# Minibinder design review: a bacterial SDR family oxidoreductase

Target oxidoreductase: MIGFTRALALELAPQQITVNAICPGWVDTEMAEQGMRAGAAASDMTFEEFREGALGRVPIKRIIQPEEVADLVAFLASPAAAAITGQTYNICGGQSMD

Starting minibinder: SPRDEERRRLARREALRILRAIRERAADRPIPVIVPFADGEPLVYDGPPEPERTLIVIPFPGADEEEVRRAVRARAAEILRRRAQ

Co-folded model of the target and the binder:
């Protein structure tokens, strides 16, 4: 995915189109809840125990809200970000660092 | 399998929730193409009628990388076609 993002960004830069990727961590959605329930079941944990463990590995110690992802998208789409292309952004509360 | 199908449905709902939040925050700004992937059907988010200037890819878990590439390239081609009118 990173290599694809870079290649397309180079291809479209002459047309002044930026290309970036966003990789969210745990986002507060039904999908994250179901993933945690499945993980809890597989590990013989309660949902609460699994959730605490999963979010405990996130440096900011909380789940990401969909609105936080949306705010990053809005910034990358704005004129202020016109020089930002070919990049990959983790919005994960510090769970992943490049 | 039924479990894989359920995961794809949930991933689609997560993508739609994020897209809805993006729409609410975009106001009058152009909305990039977002390509969520859990079921192979791209979710395209059309913004205001201003020239589109950006593509943003949000790969969800389990996404087929080739389907992602195809959807993003299709959207790029659409942007370029709109500019040519």
């Amino acid at each position: 995915m990173i290599g694809f993002t870079r290649a397309l960004a180079l291809e479209l830069a002459p047309q002044q189109i930026t290309v970036n990727a966003i990789c969210p961590g745990w986002v507060d959605t039904e999908m994250a809840e179901q993933g945690m329930r499945a993980g809890a079941a597989a590990s013989d944990m309660t949902f609460e125990e699994f959730r605490e463990g999963a979010l405990g590995r996130v440096p900011i110690k909380r789940i990401i809200q969909p609105e936080e992802v949306a705010d990053l998208v809005a910034f990358l789409a704005s004129p202020a970000a016109a020089a930002i292309t070919g990049q990959t952004y983790n919005i994960c509360g510090g769970q992943s660092m490049d | 399998s039924p479990r894989d199908e359920e995961r794809r449905r949930l991933a689609r709902r997560e993508a739609l929730r994020i897209l809805r939040a993006i729409r609410e925050r975009a106001a009058d700004r152009p909305i990039p193409v977002i390509v969520p992937f859990a079921d192979g059907e791209p979710l395209v988010y059309d913004g205001p009628p201003e020239p589109e200037r950006t593509l943003i890819v949000i790969p969800f878990p389990g996404a087929d990388e080739e389907e992602v590439r195809r959807a993003v390239r299709a959207r790029a081609a659409e942007i370029l076609r709109r500019r040519a009118q």

Every structure and binding outcome here is computed rather than measured.

## D4E + L10R

D4E + L10R on the binder: predicted binding is flat against the starting design, which remains the reference. Both swaps sit in the first helix, where position 4 makes no lasting contact either way. L10 lies against target E30, M31 and Q34, while arginine keeps only Q34. Binder F60 picks up target M31, possibly offsetting the loss.

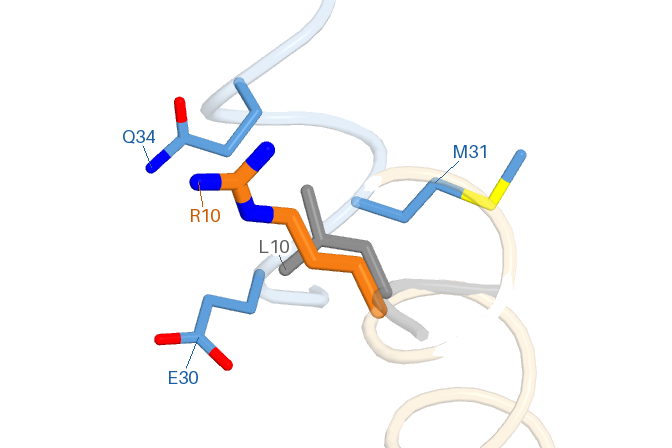
L10R beside target E30, M31 and Q34, with the old side chain gray, the new one orange and target residues blue. These views use one predicted model apiece and draw its polar contacts as dashes; the discussion ignores those that don't recur across predictions.

## R73W

With R73W, the binder is predicted to hold the target much as the reference does. In the second helix, R73 rests on target F4 and forms a salt bridge with E11. Tryptophan instead lies against target L8 and E11, and binder V72 also reaches L8. Nonpolar contact may compensate for the lost charge pair. The swap is dropped.

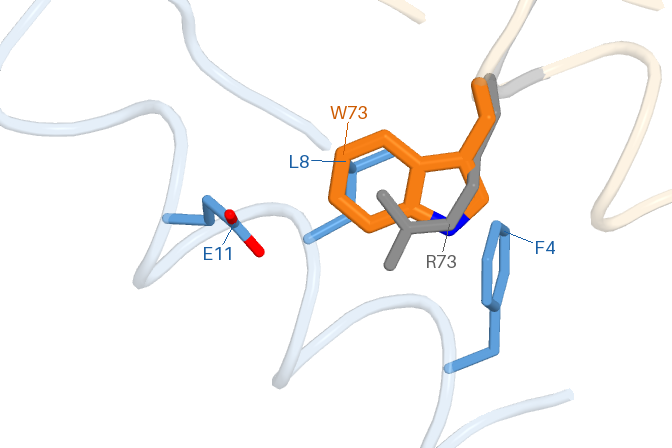
R73W with target F4, L8 and E11.

## A21L

In the A21L mutant, modelled recognition of the target is intact. The larger first-helix side chain meets the same target residues, P66 and E67. Elsewhere, binder F60 gains target M31, while binder E14 loses its hydrogen bond to target T29 and approaches the like-charged E30. Alanine stays.

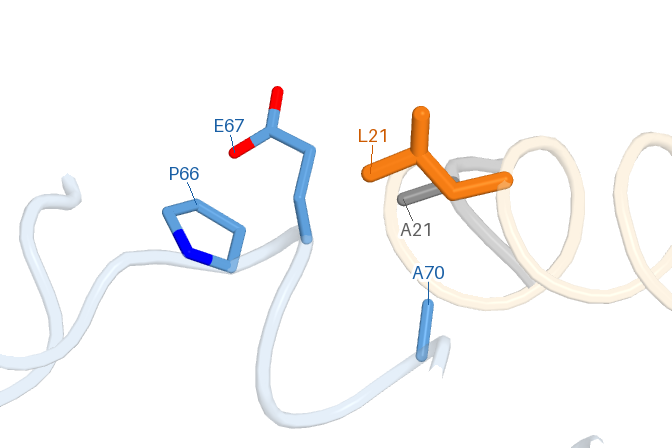
A21L with target P66, E67 and A70.

## E14S

E14S on the binder: predicted binding is up against the reference. The first-helix glutamate touches target T29 and M31 and hydrogen-bonds to T29. Serine stays against T29 and bonds to the M31 backbone instead. A short, neutral side chain plausibly fits better beside the target's acidic D28 and E30. Binder F60 also takes over from A11 against target M31. This mutant becomes the reference.

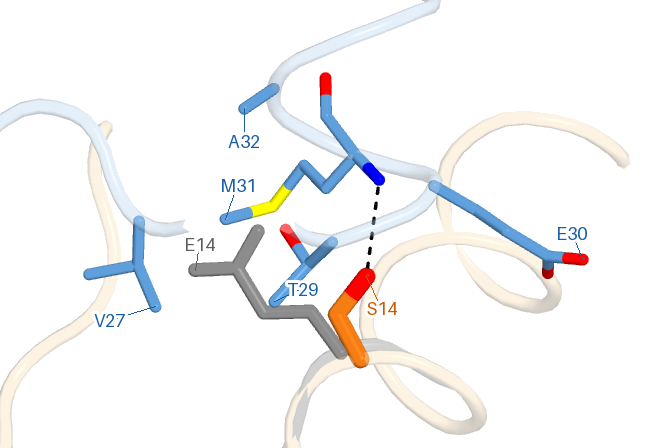
E14S with target V27, T29, E30, M31 and A32.

## V57T

With V57T, the computed hold on the target matches the reference. This third-strand position pairs with target N20 and I22 through backbone hydrogen bonds, which the similarly shaped threonine preserves. Contact with target M1 disappears at no evident cost. The reference keeps valine.

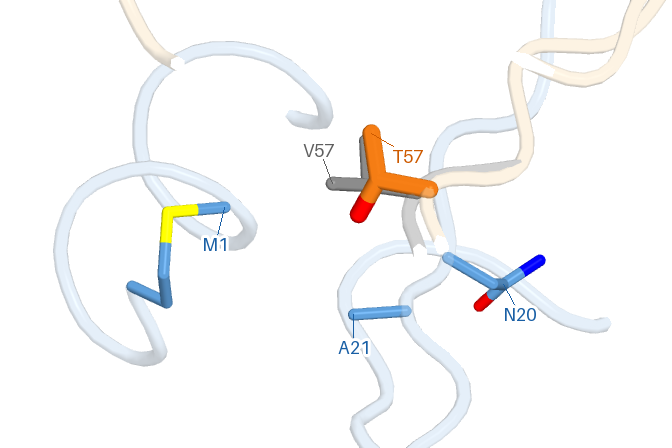
V57T with target M1, N20 and A21.

## P48A

In the P48A mutant, predicted recognition is essentially unchanged. Neither proline nor alanine engages the target consistently from this binder loop, which probably explains the indifference. The swap is not kept.

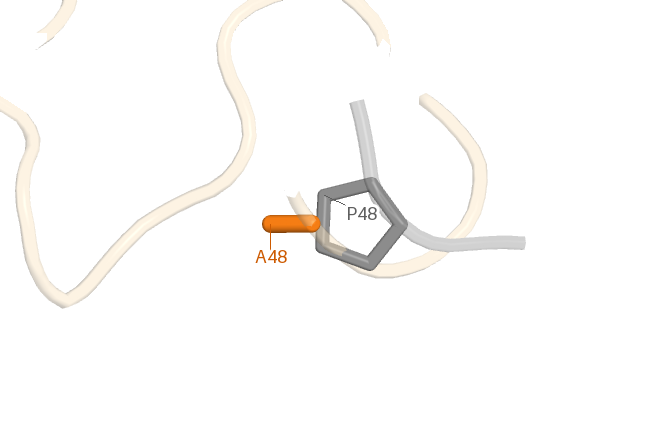
P48A, with no target residue close enough to draw.

## I31L

I31L on the binder leaves computed binding level with the reference. From the first strand, isoleucine reaches target A74 and A77, whereas leucine finds no stable partner. Binder T54 also loses its hydrogen bond to the target T18 backbone. These losses do not explain the flat result, and the reference stands.

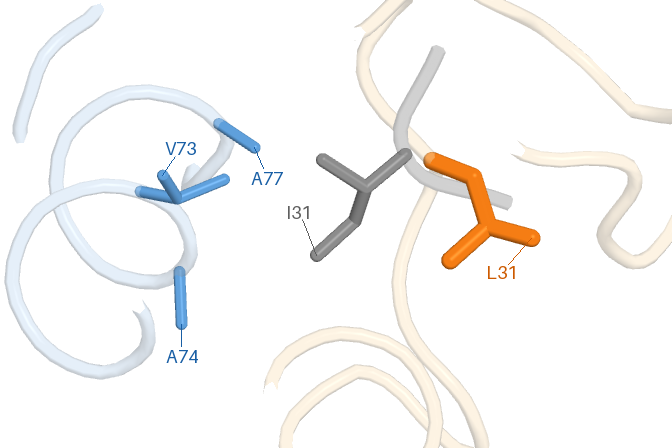
I31L with target V73, A74 and A77.

## L10R

With L10R alone, the binder is expected to bind about as tightly as the reference. In this background leucine touches only target Q34, and arginine does the same, so the added charge appears to bring little. The reference is unchanged.

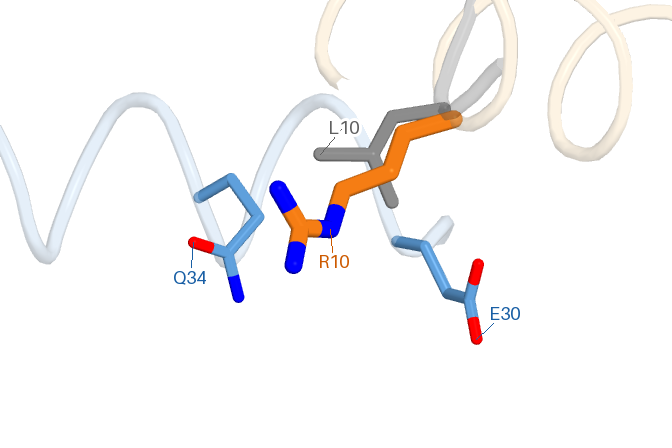
L10R with target E30 and Q34.

## L10R + R29L + V57T + F60L

In the L10R + R29L + V57T + F60L mutant, predicted recognition is better, and all four swaps enter the reference. Binder loop residue R29 only grazes target A74 and S78, while leucine settles onto A74 and A77, a nonpolar helix surface that should suit it. Binder A26 joins it at A74, and binder S14 gains a hydrogen bond to the target E30 backbone.

R10 retains target Q34, L60 retains target M31, and T57 keeps its backbone pairing while losing target M1. Since L10R and V57T are each neutral alone, R29L is a plausible contributor, but no mutant separates it from F60L or from a combined effect.

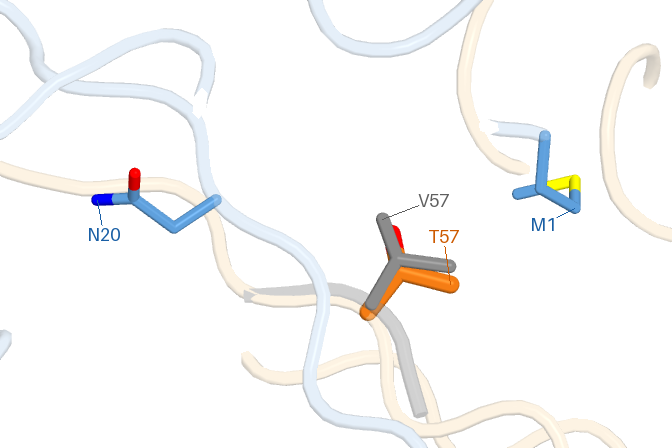
V57T with target M1 and N20.

## P59V

P59V on the binder: modelled binding is flat. Proline, in the third strand, only skims target I22, C23 and P24. Valine has the amide hydrogen that proline lacks, and it forms a backbone hydrogen bond with target I22 while touching M1. The extended pairing brings no clear benefit, so proline stays.

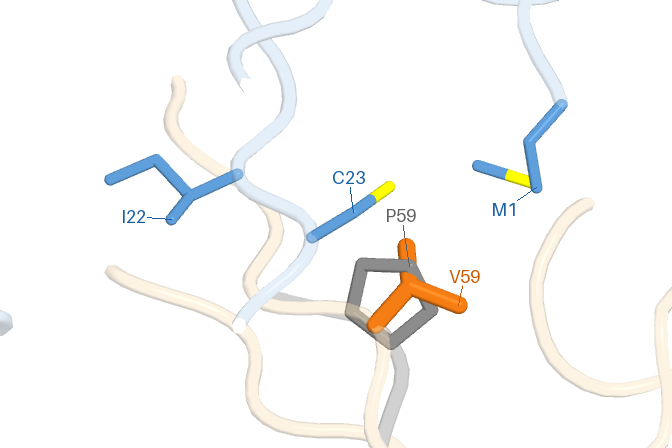
P59V with target M1, I22 and C23.

## E65R

With E65R, predicted affinity stays near that of the reference. Reversing this second-helix charge weakens contact with target M1, and binder S14 loses its bond to the target E30 backbone. Neither contact seems decisive, and the swap is set aside.

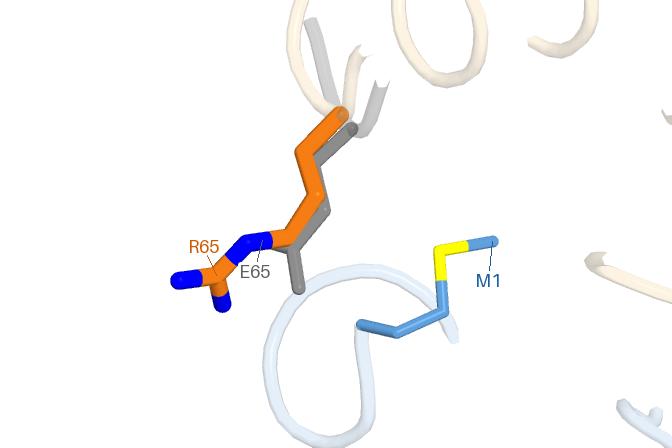
E65R with target M1.

## I22V

In the binder's I22V mutant, computed recognition holds steady. The smaller valine still reaches target A70 and V73 from the first helix, suggesting that either branched nonpolar side chain covers this patch. Isoleucine is retained.

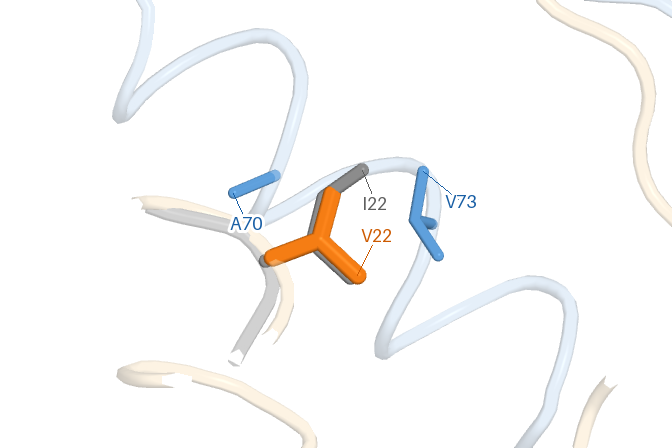
Binder I22V with target A70 and V73.

## I31L with L29 in place

I31L on the binder: predicted binding is up this time, and the mutant becomes the reference. Isoleucine sits against target A77, while leucine only brushes V73 and A77. Binder L55 regains target V19, and binder S14 loses its bond to the target E30 backbone. The contacts do not explain the gain, though the earlier flat result suggests it depends on the four swaps adopted since.

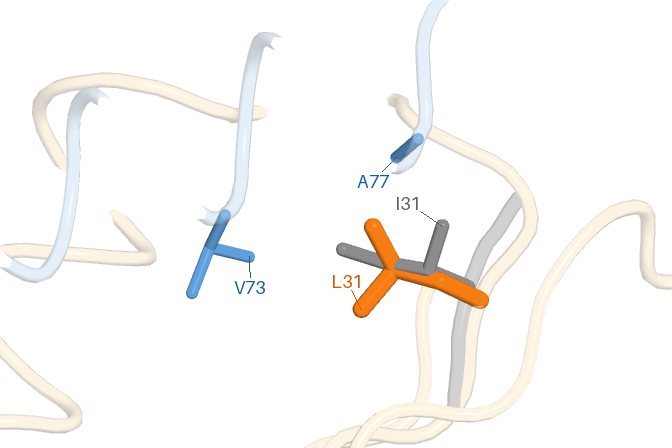
I31L with target V73 and A77.

## V72A

With V72A, the modelled grip on the target is much the same. Alanine still meets target F4 from the second helix, while binder L80 trades target E11 for Q15. Valine's extra bulk appears dispensable, but the reference keeps it.

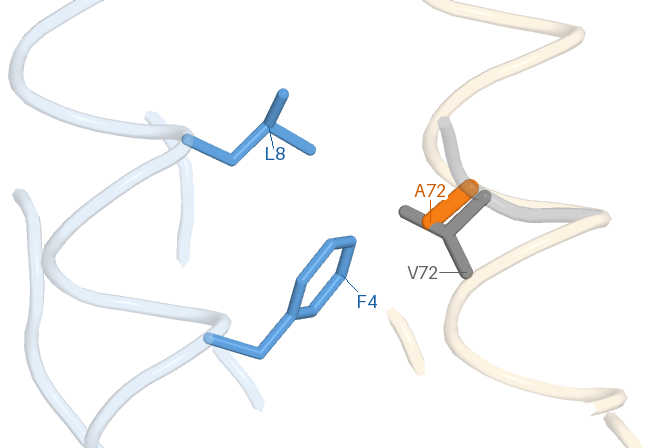
V72A with target F4 and L8.

## P61F

In the P61F mutant, predicted recognition is intact. Either loop residue lies against target M31. Among other shifts, binder A11 gains that methionine as binder L60 loses it, so the ring may merely redistribute contact. The swap is not carried forward.

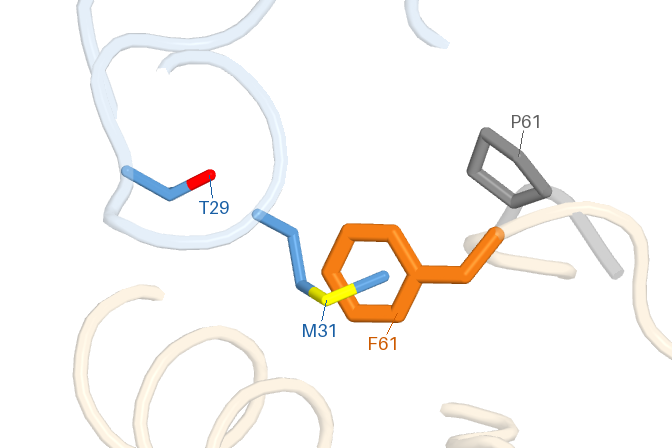
P61F with target T29 and M31.

## R10M + A11L + L29F + I56F

R10M + A11L + L29F + I56F on the binder: predicted binding is far down, and the set is discarded. Binder M10 and L11 both add contact with target M31. However, F29 leaves target A74 and A77 and merely grazes P79, while third-strand F56 keeps target V73 but loses target I22. The salt bridge from binder R17 to target E67 also goes. The aromatic rings may fit poorly where aliphatic side chains sat, although no single swap can be blamed.

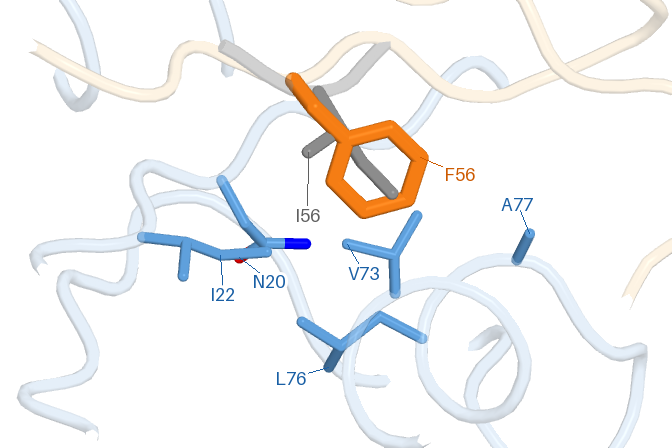
I56F with target N20, I22, V73, L76 and A77.

## P32A + P36G

With P32A + P36G, the binder is predicted to bind more tightly, and it becomes the reference. Neither first-strand position has a lasting target contact before or after. Elsewhere, binder I18, P59 and L60 gain target V27, C23 and P24 respectively, while binder L55, I58 and L80 lose target V19, I22 and E11. Removing the prolines may let the binder settle differently, but the two swaps are not tested apart.

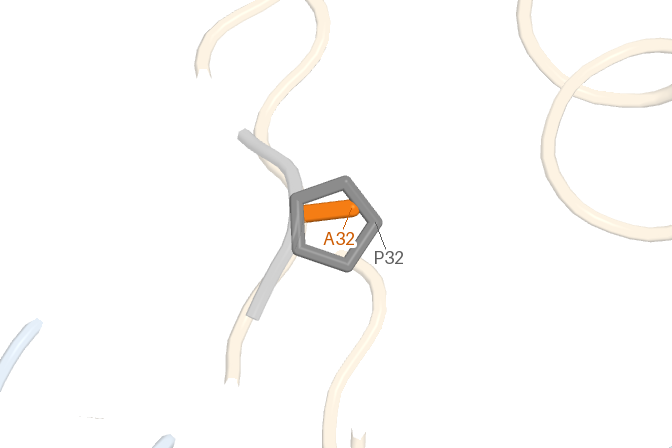
P32A, with no target residue close enough to draw.

## I56W

In the I56W mutant, computed recognition is far poorer. Isoleucine nestles between the target's strand residue I22 and helix residue V73. Tryptophan loses V73 and spreads across target N20, A21, I22, L76 and Y89. This lone swap suggests that fit between strand and helix matters more than breadth of contact. Isoleucine stays.

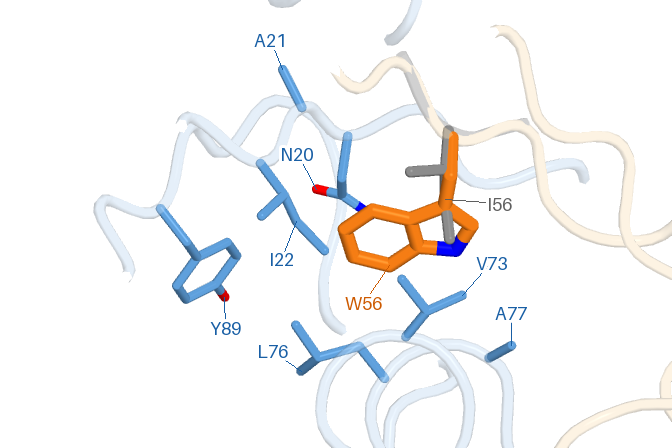
I56W with target N20, A21, I22, V73, L76, A77 and Y89.

## S14E + I56V + V68K + R69Q

S14E + I56V + V68K + R69Q on the binder: predicted binding falls far below the reference, and none is kept. E14 loses serine's hydrogen bond to the target M31 backbone, and V56 no longer reaches target V73. In the second helix, K68 makes only glancing contact with the nonpolar target M1, where valine sat, while Q69 retains target F4. Undoing the favorable E14S probably contributes, but each swap's share is unresolved.

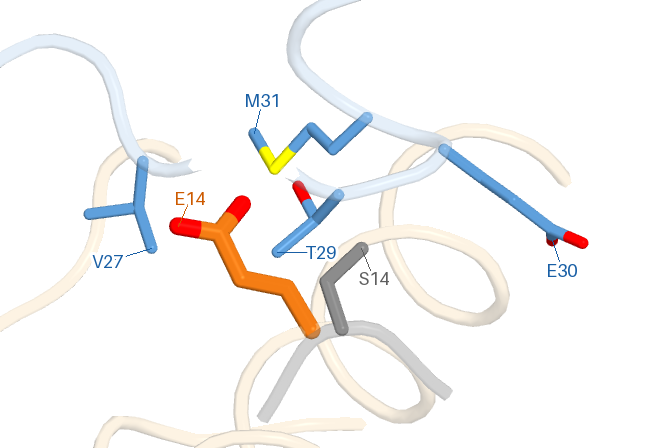
S14E with target V27, T29, E30 and M31.

## L10R + E14S + R29L + I31L + P32A + P36G + V57T + F60L

These swaps make up the best design overall, which is predicted to bind far better than the start and has a confidently modelled interface.

Final sequence: SPRDEERRRRARRSALRILRAIRERAADLPLAVIVGFADGEPLVYDGPPEPERTLITIPLPGADEEEVRRAVRARAAEILRRRAQ

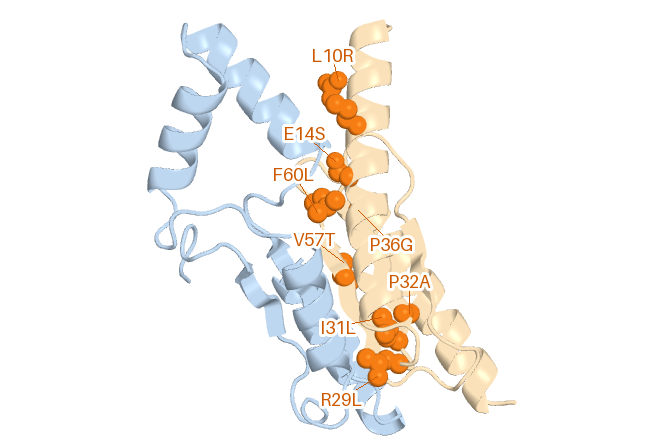
The final complex, with the target pale blue, the binder pale orange and side chains that differ from the start as orange spheres.

## What the predictions favor

The favored binder pairs its backbone at R53, L55 and T57 with the target strand at T18, N20 and I22. Binder position 56 shows the sharpest preference: isoleucine spans target I22 and V73, tryptophan is strongly disfavored, and phenylalanine and valine appear only in combinations that fare far worse.

Near target T29 and M31, the predictions favor small, polar serine over glutamate at binder position 14. The target helix face at A70, V73, A74 and A77 is covered by aliphatic binder residues I22, A26, L29 and L31. Binder R13 and R25 supply salt bridges to target E30 and D71. The binder's second helix lays nonpolar V68, V72, A76 and L80 along target M1, F4, L8 and L12. Away from the interface, alanine and glycine together are preferred to prolines at binder positions 32 and 36.

Binder positions 10, 21, 22, 48, 57, 59, 61, 65, 72 and 73 tolerate the single swaps tried without predicted gain. The main things to avoid are aromatic bulk at 56 and glutamate at 14. Phenylalanine at 29 and lysine at 68 are also suspect, though only on evidence from combined swaps.